A minibinder for Fusobacterium nucleatum dephospho-CoA kinase

The starting design is an 86-residue minibinder that lays its strands, loops and first helix against a mostly helical surface of dephospho-CoA kinase from Fusobacterium nucleatum subsp. nucleatum.

Target sequence: MSIMIIGLTGGIASGKSTVSKYLAEKGFKVYDADKIAKDISEKKSVQEEIISTFGNKILDKNGNIDRKKLKEIVFENKEKLEKLNGIIHPKVINFYKELKEKKTDKVIIFDVPLLFESGIDKFCDKILVVISDYEVQLNRIIERDKINRELAEKIIKSQLSNEERIKKADVVIENNSNLEDLFKKVERFCETI

Starting design: MIKIKVSKEDAKKIQDFLSILVYPGRPINLGGDMKVFVVNFEGKELVAFYDGEEEELDLFSYDEDDEEAMKALRSLYERLLRILRQ

Binder Val36, Phe49 and Phe60 cover a hydrophobic patch around target Val74 and Phe75, while acidic side chains pair with target Arg67, Lys71 and Lys78. Binder Ile20 and Leu21 rest on target Ile155. All structures and effects here are computed, so a prediction, not an experiment, settles each outcome. Each round modifies the parent sequence, the best design so far.

1. Tyr23Ile/Glu53Gln/Phe60Trp/Lys71Glu leaves predicted affinity about the same. Binder loop position 23 loses its contacts, including a hydrogen bond to target Glu117, and Gln53 still touches target Arg67 but cannot form the salt bridge. Trp60 reaches target Val74 as well as Phe75, while the binder's own position 71 stays off the interface. Losses and gains may cancel, and the starting design remains the parent sequence.

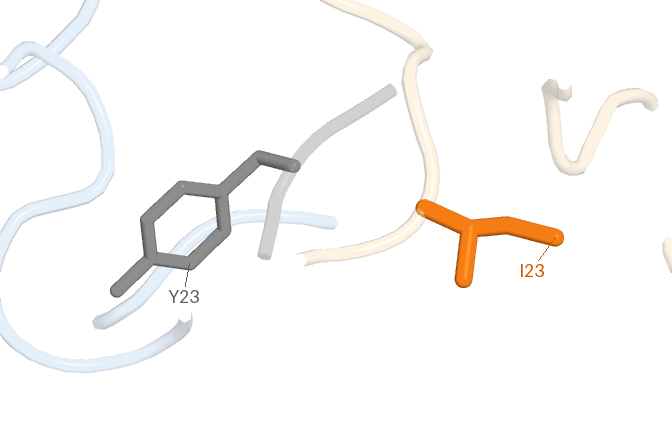
Tyr23Ile, with the old binder laid onto the new pose, the old side chain gray and the new one orange; target residues, blue elsewhere, are too distant to draw. Here and below, any dashes link polar atoms that lie close in one sampled model; the text counts only contacts that most of the models share.

2. With Pro24Leu/Phe49Ile, predicted affinity probably falls. The binder loop loses proline's faint contact with target Leu114 and Glu117, and Ile49 meets target Lys71 and Val74 as phenylalanine does. A looser loop or thinner cover over the patch could be responsible. Neither substitution is kept.

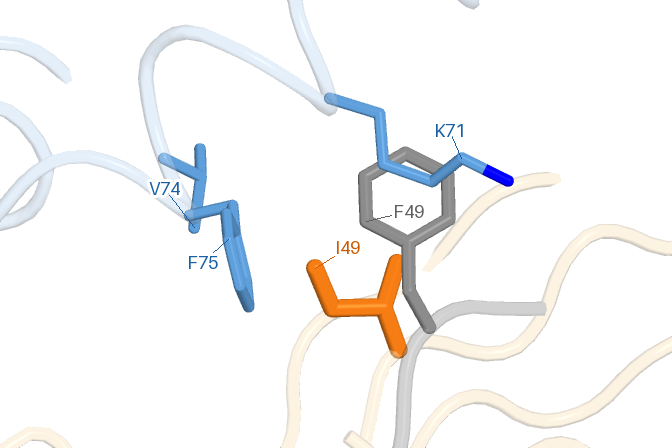
Phe49Ile beside target Lys71, Val74 and Phe75.

3. Predicted affinity holds steady with Tyr23Asn. Tyrosine lies against target Leu114, Glu117, Ser158 and Gln159, whereas asparagine finds no lasting partner. The ring's contacts seem dispensable, or are offset by new ones such as binder Phe17 on target Ile155. The parent sequence stays.

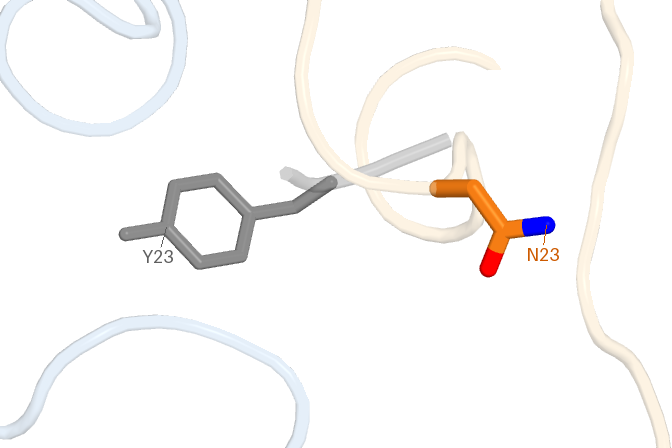
Tyr23Asn, with the old binder laid onto the new pose and no target residue near enough to draw.

4. Tyr23Gln/Gly25Glu/Met34Ala/Tyr50Phe makes predicted affinity fall sharply and is discarded. Binder Gln23 and Glu25 only graze the target, and position 50 makes no steady contact either way. Ala34 gives up most of methionine's contact with target Arg67. Since position 23 tolerates other replacements, the shortened side chain at 34 and the loss of a flexible glycine are likelier causes.

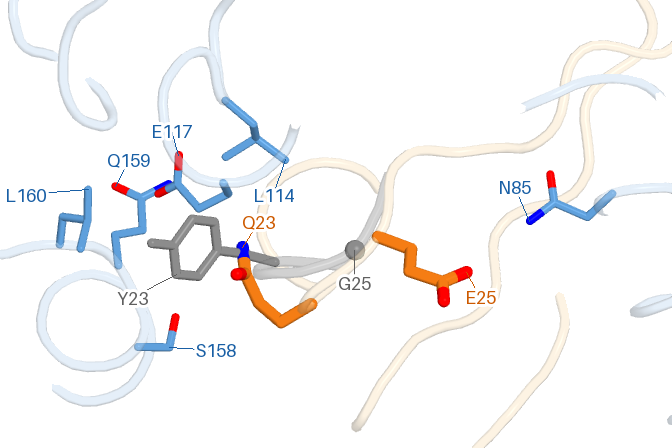
Tyr23Gln and Gly25Glu with target Asn85, Leu114, Glu117, Ser158, Gln159 and Leu160.

5. After Asn29Tyr/Gly32Glu, predicted affinity is essentially unchanged. Tyr29 adds a hydrogen bond to target Asp34, and Glu32 forms a salt bridge with target Arg67. Binder Glu53 loses its bridge to that same arginine, so one pairing may simply replace another. The pair is not carried forward.

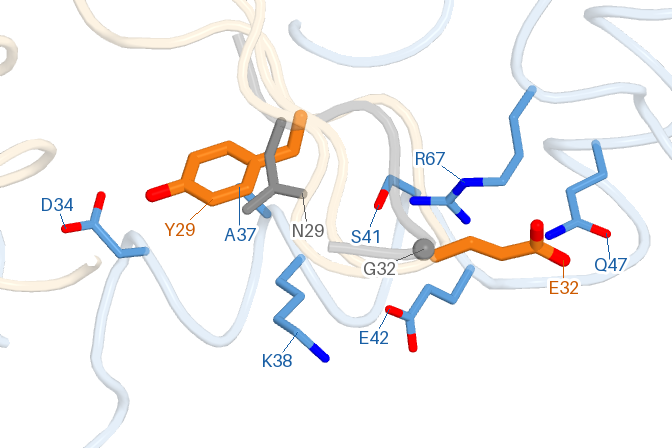
Asn29Tyr and Gly32Glu among target residues including Asp34, Lys38, Glu42 and Arg67.

6. Predicted affinity falls with Glu45Phe. The glutamate, on the binder's fourth strand, forms a salt bridge with target Lys78, while phenylalanine makes no stable contact. This suggests that the charge pair is useful, and Glu45 stays.

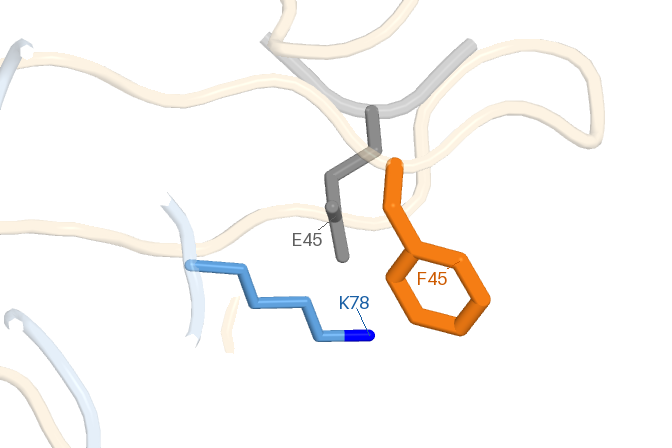
Glu45Phe near target Lys78.

7. Arg26Tyr/Phe49Asp brings a large fall in predicted affinity. Tyr26 preserves arginine's hydrogen bond to target His89. Asp49 gains a salt bridge with target Lys71 but leaves target Val74, and the binder shifts position. Replacing a ring with a charge at the hydrophobic patch is a plausible cause, though not tested alone. Both substitutions are dropped.

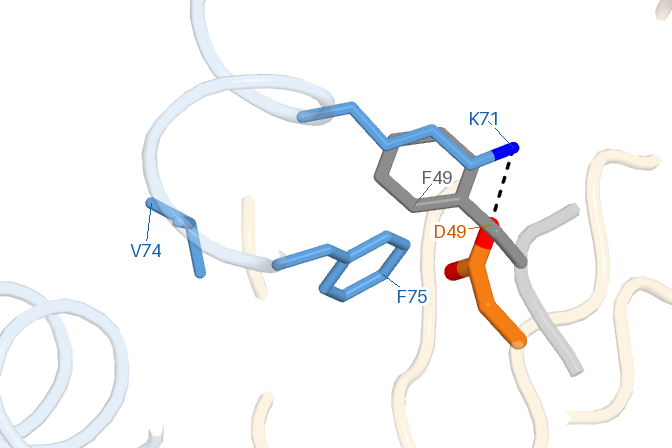
Phe49Asp with target Lys71, Val74 and Phe75.

8. Tyr23Ile on its own makes little difference to predicted affinity. Isoleucine loses the ring's packing and its hydrogen bonds to target Glu117 and the backbone of target Leu160. As in round 3, a well-connected residue appears to contribute little overall. The starting design is still the parent sequence.

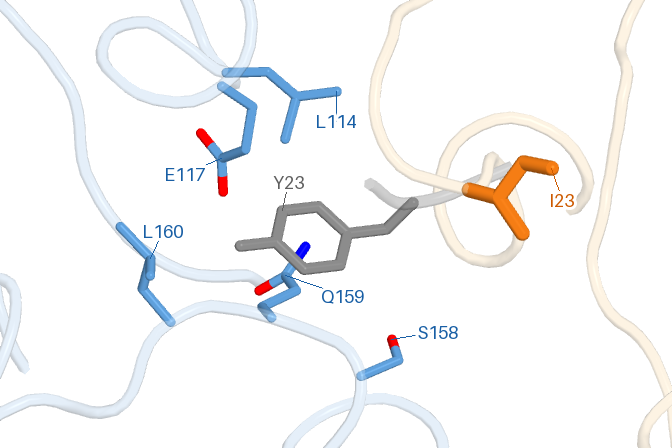
Tyr23Ile with target Leu114, Glu117, Ser158, Gln159 and Leu160.

9. With Ile20Met, predicted affinity rises. This residue on the binder's first helix keeps its contacts with target Ile12 and Ile155 and now also reaches target Asp145. The longer, unbranched side chain probably fits this space better while remaining hydrophobic. Met20 enters the parent sequence.

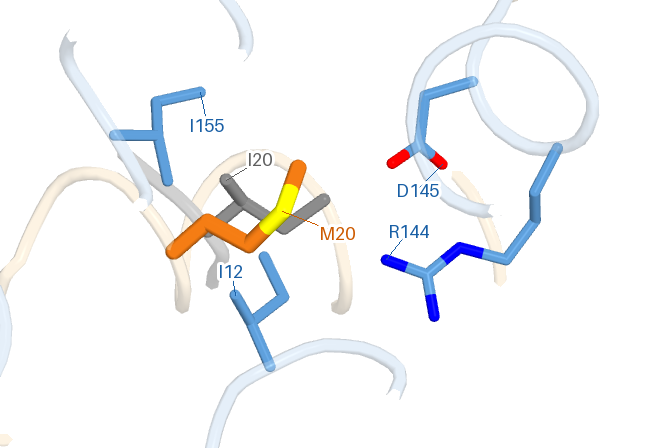
Ile20Met among target Ile12, Arg144, Asp145 and Ile155.

10. Predicted affinity falls steeply with Met34Thr/Phe60Leu. Thr34 still meets target Arg67 and Leu60 still meets target Phe75, so the direct partners do not explain the result. Nearby, binder Leu30 and Val36 lose target Leu70 and Val74, respectively, hinting that smaller side chains unsettle the sheet's fit. Neither substitution is retained.

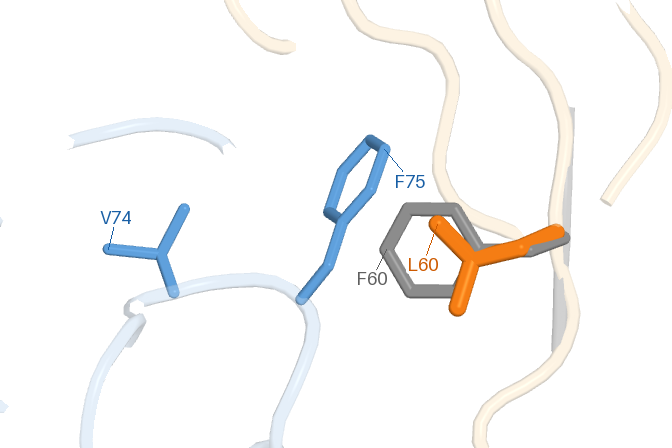
Phe60Leu beside target Val74 and Phe75.

11. Asp58Ser makes predicted affinity rise. On the binder's fifth strand, serine stays against target Phe75 but gives up the salt bridge to target Lys71. That lysine also loses its bridge to binder Glu56 and gains contact with binder Met34. A small neutral group may be cheaper to shield from water beside an aromatic ring than a carboxylate is. Ser58 is carried forward.

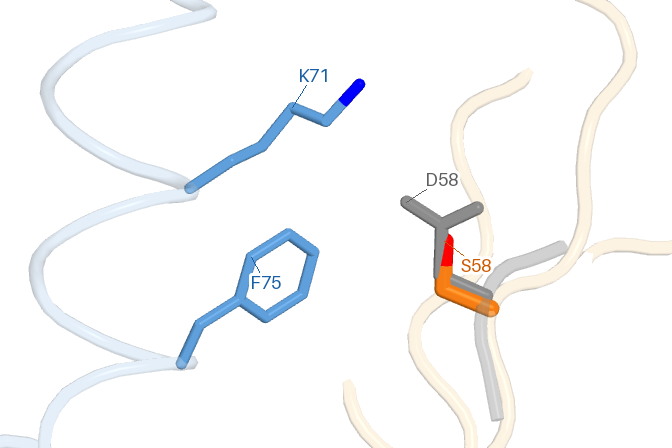
Asp58Ser with target Lys71 and Phe75.

12. With Glu56Lys, predicted affinity falls. In the parent sequence this glutamate only brushes target Lys71, and its replacement has no steady partner. Charges act at a distance, so a positive group near this basic surface may be unfavorable even without touching it. Glu56 remains.

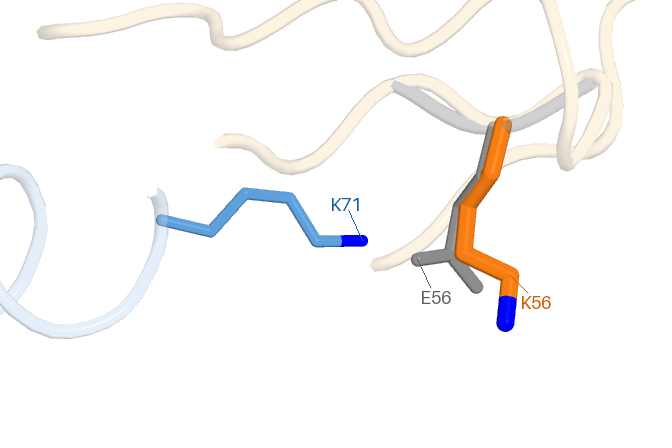
Glu56Lys near target Lys71.

13. Val39Ile/Phe49Trp/Phe60Trp/Arg79Gln gives a slight rise in predicted affinity. Trp49 keeps target Lys71 and Val74, leaves Phe75 and reaches Leu70 and Leu84. Trp60 spreads from target Phe75 onto Lys71 and Val74. Binder position 39 stays off the interface, and Gln79 loses arginine's hydrogen bond to the backbone of target Lys146. Broader aromatic cover may outweigh that loss, but no single substitution can be credited. All four are kept.

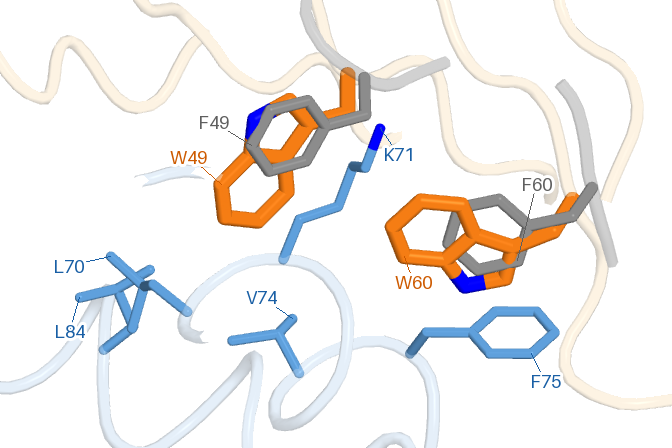
Phe49Trp and Phe60Trp with target Leu70, Lys71, Val74, Phe75 and Leu84.

14. Predicted affinity rises a little with Leu21Met/Arg26Asn. Met21 rests on target Ile155 as leucine does, while Asn26 loses arginine's hold on target His89. In the same binder loop, Pro24 replaces Tyr23 against target Leu114. These contacts offer no clear reason for the gain. Both substitutions are adopted.

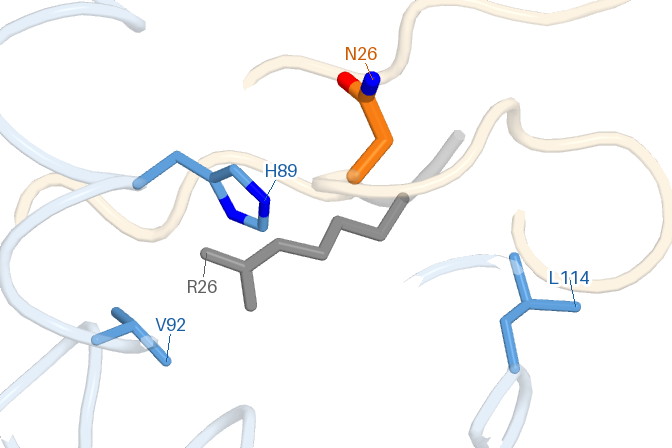
Arg26Asn with target His89, Val92 and Leu114.

The best design is that of round 14, carrying Ile20Met/Leu21Met/Arg26Asn/Val39Ile/Phe49Trp/Asp58Ser/Phe60Trp/Arg79Gln. Its predicted affinity is far above that of the start, and its interface is modelled with confidence.

Final design: MIKIKVSKEDAKKIQDFLSMMVYPGNPINLGGDMKVFVINFEGKELVAWYDGEEEELSLWSYDEDDEEAMKALRSLYEQLLRILRQ

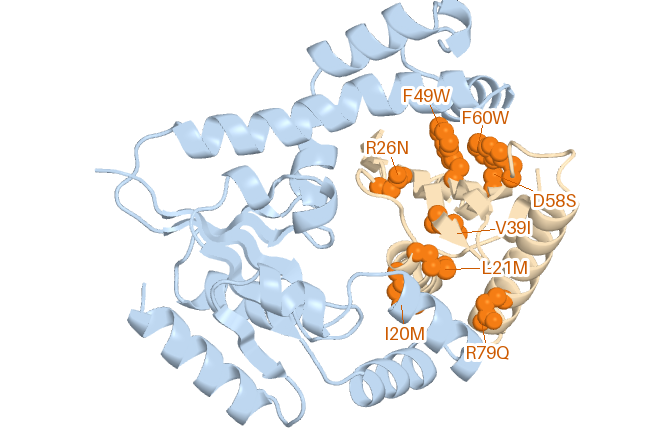
The final complex, with the target pale blue, the binder pale orange and side chains that differ from the start as orange spheres.

Against this target, the predictions favor large aromatic side chains at binder positions 49 and 60, covering the patch around target Val74 and Phe75, and methionine at 34 against target Arg67. These preferences come from combined substitutions. Single substitutions give firmer support to methionine at 20, against target Ile12 and Ile155, and to a small neutral serine in place of aspartate at 58.

The predictions also favor glutamate at binder positions 45 and 56, facing target Lys78 and Lys71, whereas position 23 tolerates both isoleucine and asparagine. They argue against replacing those glutamates with hydrophobic or positive residues and, less directly, against shrinking positions 34, 49 and 60 or placing a charge at 49.